# Substitutions in a minibinder against a NUDIX hydrolase

The target is a NUDIX hydrolase from Micrococcales: MDVSFKAVLFDDAGRVLLGTNPRDEWELLGGRADPEDSGPADTITRELVEEAGVPIRVGHLIDIWYYDIPHEGRVAVASYLAHFIGPATLQASHEHSRLAFFSIDELDGLRMPSQYATTIRAAATYLHDRQQKGIQ

The starting binder is: MELFESFGFDKLNEKEQKSAINLALFIDHVQSGEIVKFSDEDLEKIYNFILKFGNDSLLKIFEENVEKFRD

This is the structural model for those sequences.
């Protein structure tokens, strides 16, 4: 069974980082484990450096869902809330700019599987609840 | 993951499969030492999965580590 690990990353304005895939759809950044990865957090950290050049800290596991991709089969998507470490300069360094920040209100207008929007909203709710309680 | 084969993963229903994935991720985090948080709901699903499909060794690992990962 195949698992793709994804990061939900918000900027200071509460906008989520997304990228386009070969199907011209927006998705969360991340990927599959390599043999050298020590665990899911290491996988996500490595993928974000590779895709966007940014260091991150991985936090809460938000959800797991099945993405049934036509002619490619089923992938389990495990999404984690993550946080930028230091300044996020990814947009300037990634002209192939399949990377952009979107406000949560924009998600329904994107060419994107609806479950990503559900995941992102759950992550935003979780983050808001923890900030109100003074928890990381 | 070899853990999936021990449960007969392909014979589980979708809810059970997601619990098995949650358990596998929990074990990976324990083994890597990377502390991330799981919701109380997800931890309960892992626990019930271990009770139904797991063994005493998995239960011990879960019980020894669960509070580190509780939200």
């Amino acid at each position: 069974m195949d698992v793709s690990f994804k990061a939900v990353l918000f900027d200071d304005a509460g906008r989520v980082l997304l990228g386009t895939n070969p199907r011209d759809e927006w998705e969360l950044l991340g990927g599959r484990a390599d043999p050298e990865d020590s665990g899911p957090a290491d996988t996500i950290t490595r993928e974000l450096v590779e895709e966007a050049g940014v260091p991150i800290r991985v936090g809460h596991l938000i959800d797991i869902w099945y993405y049934d991709i036509p002619h490619e089969g089923r992938v389990a998507v495990a999404s984690y809330l993550a946080h930028f470490i230091g300044p996020a300069t990814l947009q300037a360094s990634h002209e192939h700019s399949r990377l952009a920040f979107f406000s949560i209100d924009e998600l329904d207008g994107l060419r994107m599987p609806s479950q990503y929007a559900t995941t992102i909203r759950a992550a935003a709710t979780y983050l808001h609840d923890r900030q109100q309680k003074g928890i990381q | 993951m070899e853990l999936f084969e021990s449960f007969g993963f392909d014979k589980l229903n979708e809810k059970e499969q997601k619990s098995a994935i949650n358990l596998a991720l929990f074990i990976d985090h324990v083994q890597s030492g990377e502390i991330v948080k799981f919701s109380d709901e997800d931890l309960e699903k892992i626990y019930n999965f271990i009770l139904k499909f797991g063994n005493d060794s998995l239960l011990k690992i879960f019980e020894e580590n669960v509070e580190k990962f509780r939200d």

All structures and binding outcomes here are computational predictions, and none has been measured.

## Ile21 to Ala

Does changing Ile21 to Ala make this a weaker binder? Yes, it is predicted to be far weaker than the starting design. Ile21, in the binder's second helix, rests against target Ile64, and the mutant cannot be placed reliably on the target. Alanine is probably too short to maintain that hydrophobic contact. The starting sequence remains the working design.

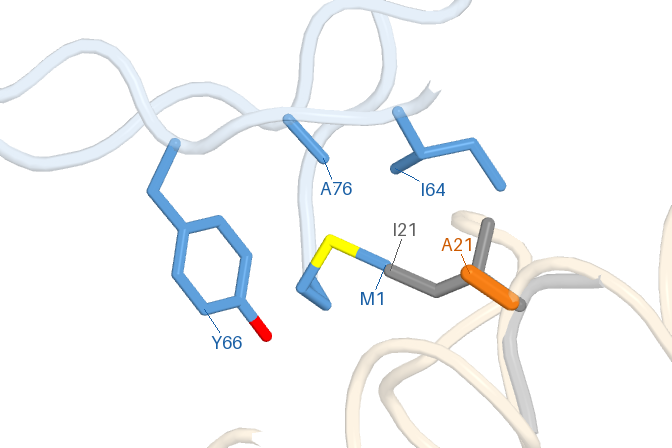
Ile21 to Ala is overlaid on the earlier pose, with the old side chain gray, the new one orange and target residues, including Ile64 and Tyr66, blue. In every panel, a dashed line is a polar contact in that particular model; the text goes by what most predictions agree on, which may be fewer bonds.

## Phe38 to Lys

Does Phe38 to Lys give better affinity than the working design has? No, predicted affinity is much poorer. Phe38 lies in a binder loop and covers target Leu61, whereas lysine yields no trustworthy bound structure. A charged, flexible side chain is likely a poor replacement for a ring against this nonpolar surface.

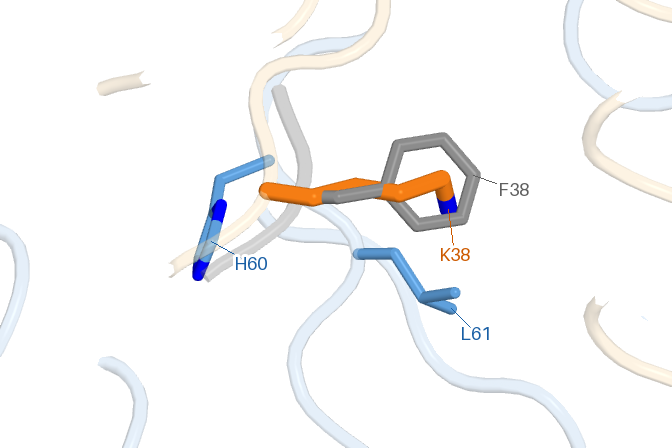
Phe38 to Lys is overlaid on the earlier pose beside target His60 and Leu61.

## Leu25 to Phe

Would you expect Leu25 to Phe to loosen the binder's hold? Yes, the modelled hold loosens greatly. From the binder's second helix, Leu25 nestles against target Phe5 and Leu61, but the mutant's placement is uncertain. Phenylalanine is also hydrophobic, so its larger, rigid shape is the likely difficulty.

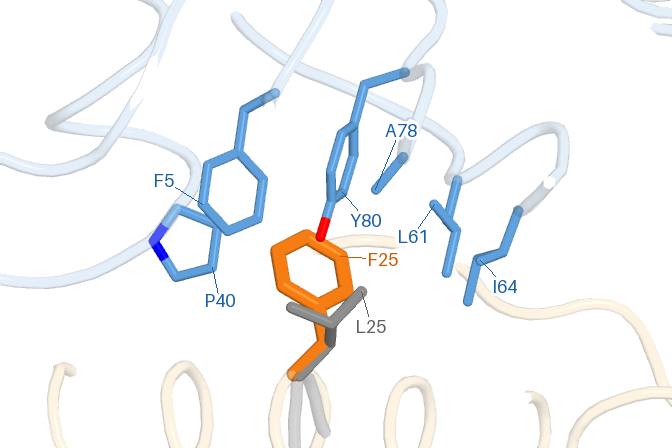
Leu25 to Phe is superimposed on the earlier pose near target Phe5, Leu61 and Ile64.

## Asp71 to Glu

Would Asp71 to Glu strengthen the binder's grip? No, the predicted grip is far weaker. Asp71, at the binder's C-terminus, lies against target Tyr126, hydrogen bonds to it and forms a salt bridge with target Arg130. Glutamate keeps the charge yet gives no dependable complex, suggesting that side-chain length matters here.

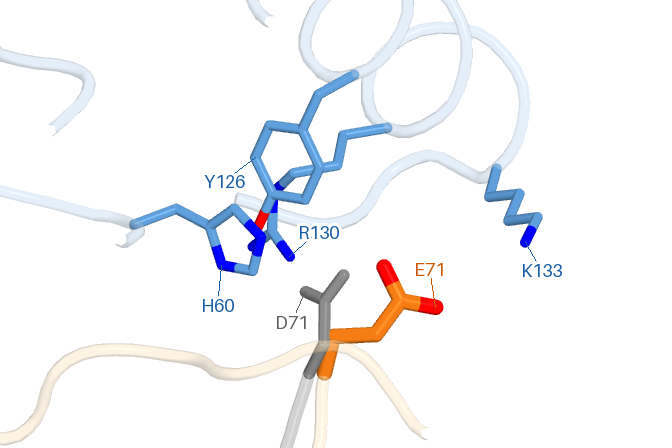
Asp71 to Glu is shown with target His60, Tyr126 and Arg130.

## Asp28 to Leu

Does Asp28 to Leu compromise binding? It doesn't; predicted binding strengthens. Both side chains reach from the binder's second helix to target Pro40. The nonpolar proline ring plausibly prefers an uncharged neighbor to a carboxylate, which is costly to shield from water. Leu28 joins the working design.

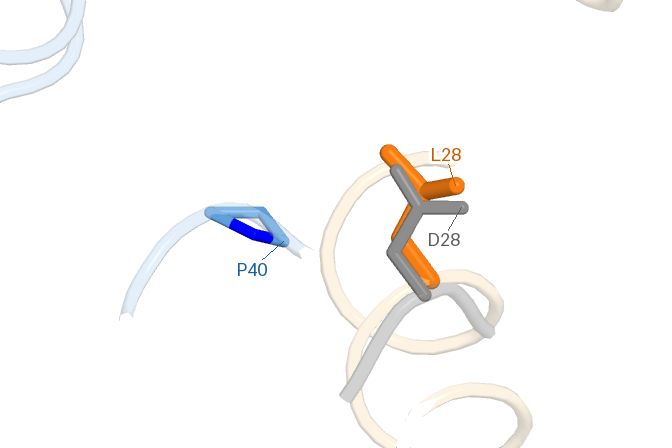
Asp28 to Leu is shown beside target Pro40.

## Leu25 to Trp

How does Leu25 to Trp look for binding? Poor; computed binding deteriorates sharply. In the working design, Leu25 touches target Phe5, Leu61 and Ile64. No convincing arrangement emerges with tryptophan, whose double ring probably needs more room than this hydrophobic patch offers.

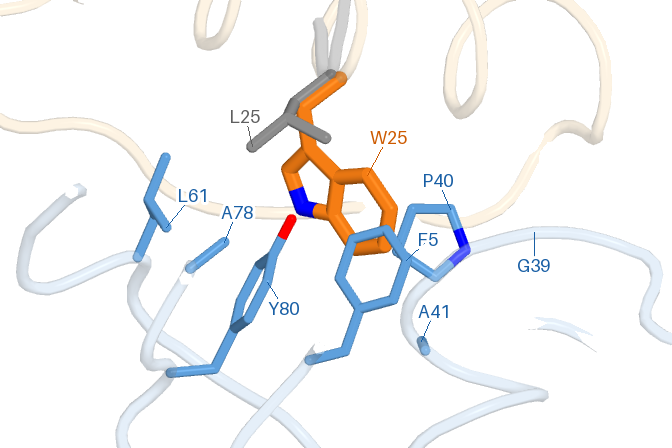
Leu25 to Trp is overlaid on the earlier pose near target Phe5, Leu61 and Tyr80.

## Ser39 to Asn

Is the binder weaker after changing Ser39 to Asn? Yes, it is predicted to be weaker. Ser39, in a binder loop, only grazes target His60, while Asn39 lies against it and hydrogen bonds to it through the binder's backbone. These added contacts do not explain the decline, and serine stays.

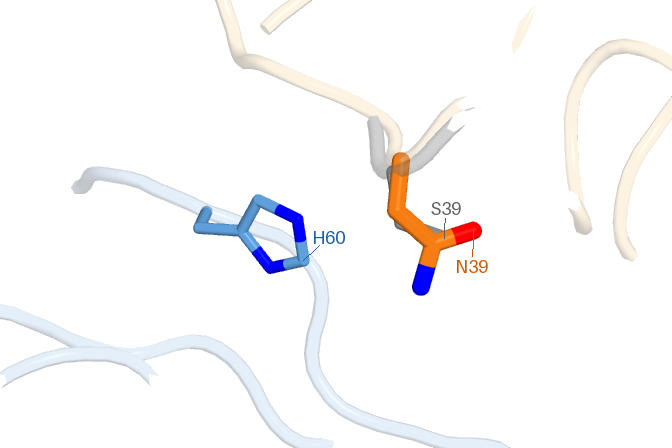
Ser39 to Asn is shown beside target His60.

## Glu14 to Lys

Does Glu14 to Lys improve on the working design's affinity? No, expected affinity is far poorer. Glu14, in the binder's second helix, leans on target Tyr66 and forms a salt bridge with target Arg74. The mutant has no reliable binding position, plausibly because reversing the charge turns attraction to the arginine into repulsion.

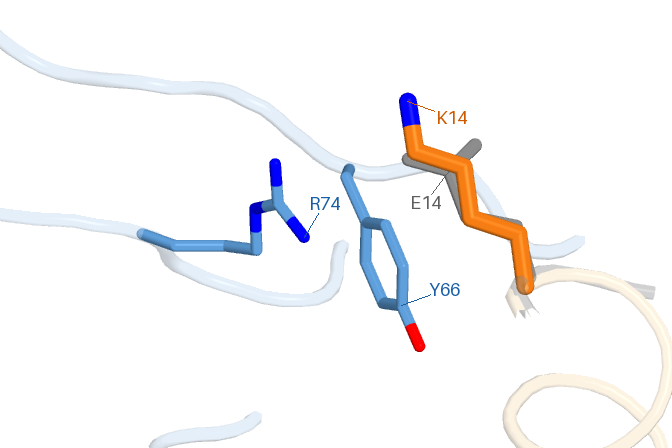
Glu14 to Lys is shown with target Tyr66 and Arg74.

## Leu25 to Ile

Would you expect Leu25 to Ile to loosen the hold on the target? No, the modelled hold is about the same. Ile25 keeps contact with target Phe5 and Ile64, though not with Leu61. A branched aliphatic side chain of leucine's size seems to be tolerated. With nothing gained, the working design keeps leucine.

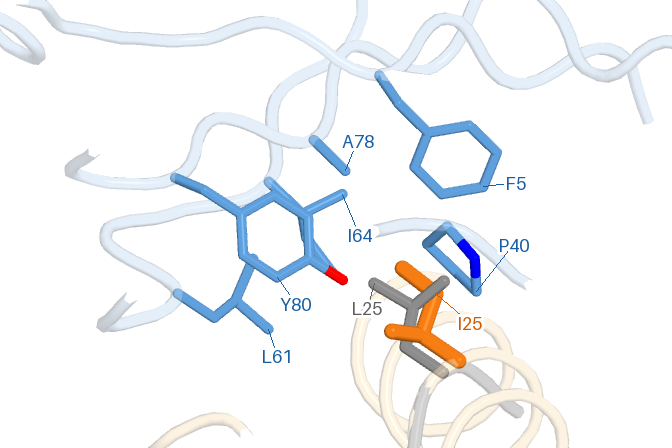
Leu25 to Ile is shown among target Phe5, Leu61 and Ile64.

## Asp71 to Gln

Would Asp71 to Gln tighten the grip? No, it greatly weakens the predicted grip. Binder Asp71 now touches target His60 as well as Tyr126, retaining its hydrogen bond to the tyrosine and its salt bridge with target Arg130. The mutant's contacts are uncertain. Since glutamate also fares badly, extra length may matter apart from lost charge.

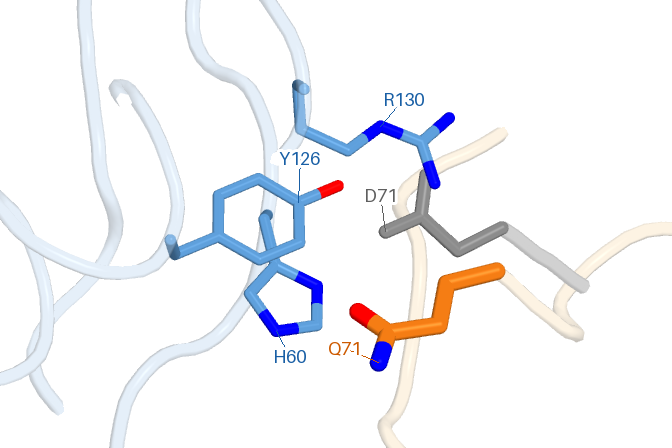
Asp71 to Gln is shown with target His60, Tyr126 and Arg130.

## Leu28 to Gln

Is binding compromised by Leu28 to Gln? No, predicted binding is essentially intact. Glutamine meets target Pro40 just as leucine does. Because a polar, neutral residue serves about equally well, the earlier gain probably owes more to removing aspartate's charge than to adding hydrophobicity. The binder keeps Leu28.

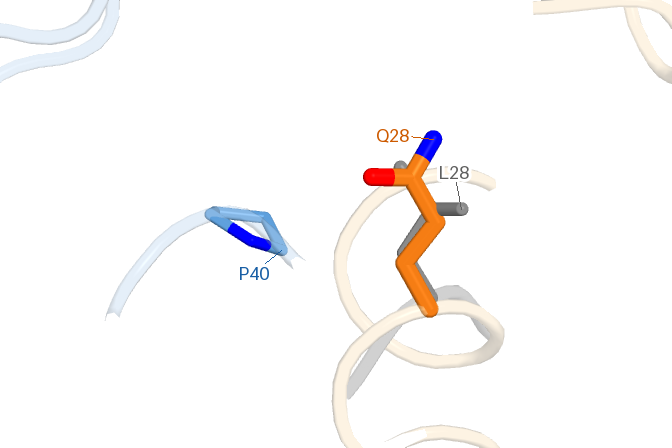
Leu28 to Gln is shown beside target Pro40.

## His29 to Leu

How does binding fare with His29 to Leu? Badly; computed binding falls steeply. His29, in the binder's second helix, sits against target Pro40 and Tyr80 and hydrogen bonds to the tyrosine. Leucine offers neither a flat ring nor a polar group, which may be why no credible complex is found.

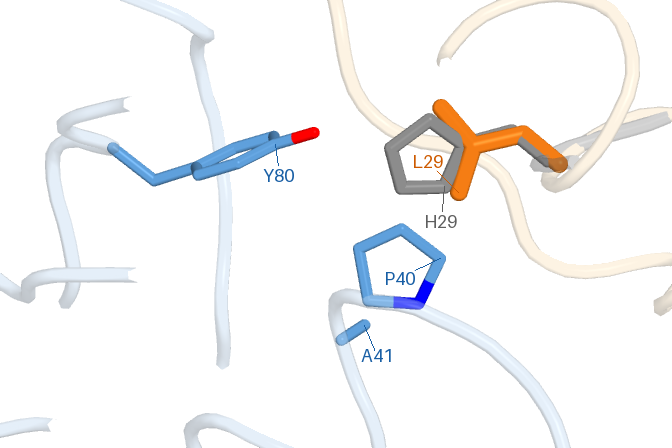
His29 to Leu is superimposed on the earlier pose near target Pro40, Ala41 and Tyr80.

## Leu25 to Met

Does Leu25 to Met make a weaker binder? Yes, a far weaker one is predicted. Leucine fits against target Phe5, Leu61 and Ile64, but methionine leaves the binder's position unresolved. It is similar in volume but longer and unbranched, so the site appears to select for shape as well as size.

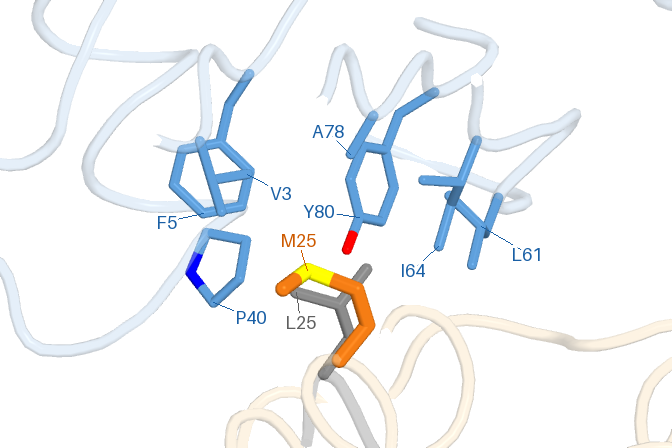
Leu25 to Met is shown among target Phe5, Leu61 and Ile64.

## Glu34 to Met

Does Glu34 to Met raise affinity above the working design's? No, predicted affinity is much lower. Glu34, in a binder loop, touches target Ala41 and hydrogen bonds to the backbone of target Ala41 and Asp42. Carboxylates suit the exposed amide groups at the start of a helix. Methionine probably cannot fill that role, and the mutant cannot be docked with confidence.

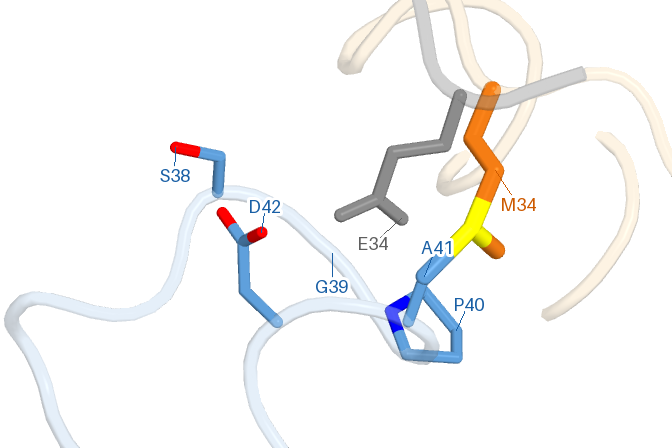
Glu34 to Met is shown with target Pro40, Ala41 and Asp42.

## Lys37 to Glu

Would you expect Lys37 to Glu to loosen the binder's hold? No, the modelled hold tightens greatly. Lys37, in a binder loop, rests on target His60 and pairs backbone to backbone with target Leu61. Glu37 keeps these contacts, extends the backbone pairing to target Gly59 and adds hydrogen bonds with His60, including to its backbone. Elsewhere, binder Asp71 no longer nestles against target Tyr126. The richer bonding along the target's strand likely outweighs that loss, and Glu37 joins the working design.

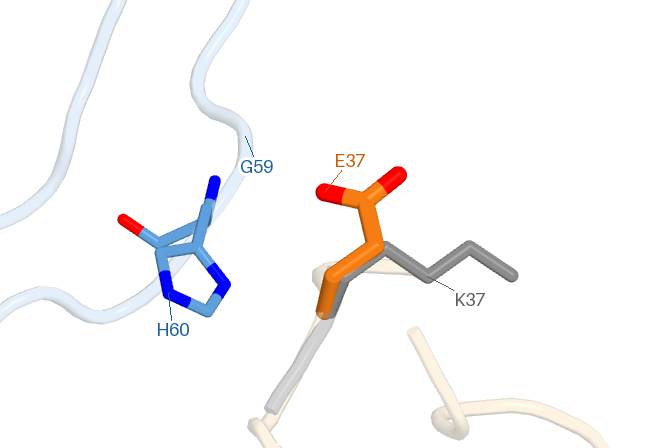
Lys37 to Glu is shown with target Gly59 and His60.

## Phe4 to Leu

Would Phe4 to Leu strengthen the grip? No, predicted binding stays roughly where it was. Either residue reaches target Met1 from the binder's first helix, suggesting that this nonpolar contact does not require a ring. The working design keeps Phe4.

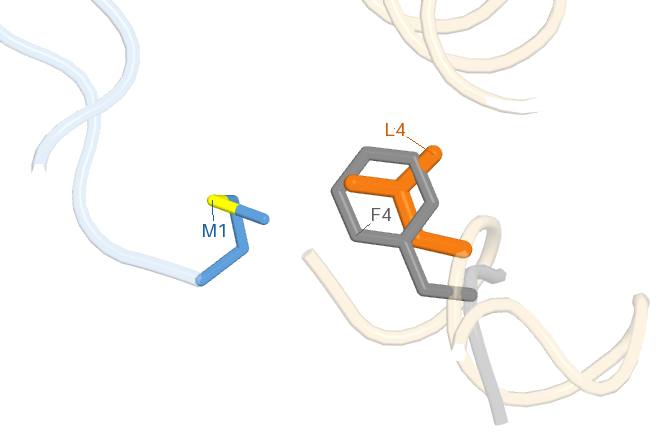
Phe4 to Leu is shown beside target Met1.

## Leu25 to Ile alongside Glu37

Does Leu25 to Ile compromise binding now that the binder carries Glu37? No, computed binding is about the same. Isoleucine retains target Phe5 and loses target Leu61. Meanwhile, binder Asp71 settles back against target Tyr126, and Glu37 loses its backbone pairing with target Gly59. These shifts may offset one another, and Leu25 stays.

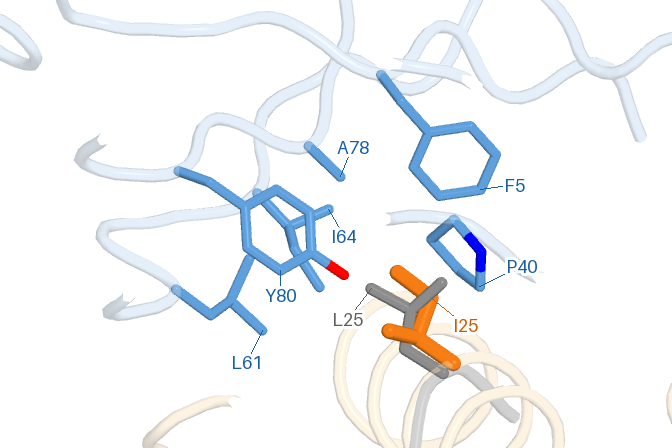
Leu25 to Ile is shown near target Phe5, Leu61 and Ile64.

## Ser32 to Ala

How does Ser32 to Ala look for binding? Promising: predicted binding improves. Both residues touch target Ser38 from the binder's second helix, so the contacts do not explain the gain. Alanine's greater tendency to form a helix may contribute. Ala32 joins the working design.

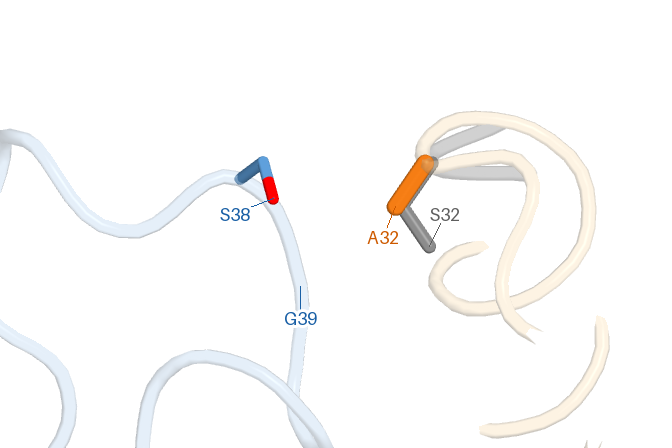
Ser32 to Ala is shown with target Ser38 and Gly39.

## Asp28 to Leu, Ser32 to Ala and Lys37 to Glu together

The best design in the series carries these three substitutions and is predicted to bind far better than the start: MELFESFGFDKLNEKEQKSAINLALFILHVQAGEIVEFSDEDLEKIYNFILKFGNDSLLKIFEENVEKFRD

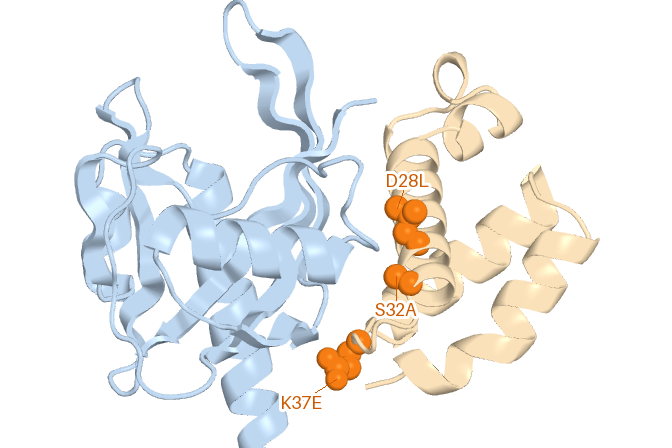
The whole complex shows the target in pale blue and the binder in pale orange, with the side chains of binder Leu28, Ala32 and Glu37 as orange spheres.

## What this target wants from a binder

The predictions favor a closely fitted hydrophobic center, with binder Ile21 against target Ile64 and Tyr66, binder Leu25 against target Phe5 and Leu61, and binder Phe38 against target Leu61. Position 25 does best with a compact, branched side chain, either leucine or isoleucine. Aromatic rings or methionine there, alanine at 21 and lysine at 38 are all strongly disfavored.

Around that center, the models favor specific polar partners: binder His29 for target Tyr80, binder Glu34 for the backbone of target Ala41 and Asp42, and binder Glu37 along target Gly59 to Leu61. The nonpolar replacements tried at 29 and 34 are costly. Binder Glu14 and Asp71 are also worth keeping, avoiding lysine at 14 and the longer glutamate or glutamine at 71. Their salt bridges are absent from the final model, however, where Glu14 touches target Tyr66 and Asp71 hydrogen bonds to target His60, so those bridges may not be the whole explanation.

Elsewhere on the binder, the predictions favor an uncharged residue at 28 beside target Pro40, alanine over serine at 32 and serine over asparagine at 39, while position 4 accepts either phenylalanine or leucine.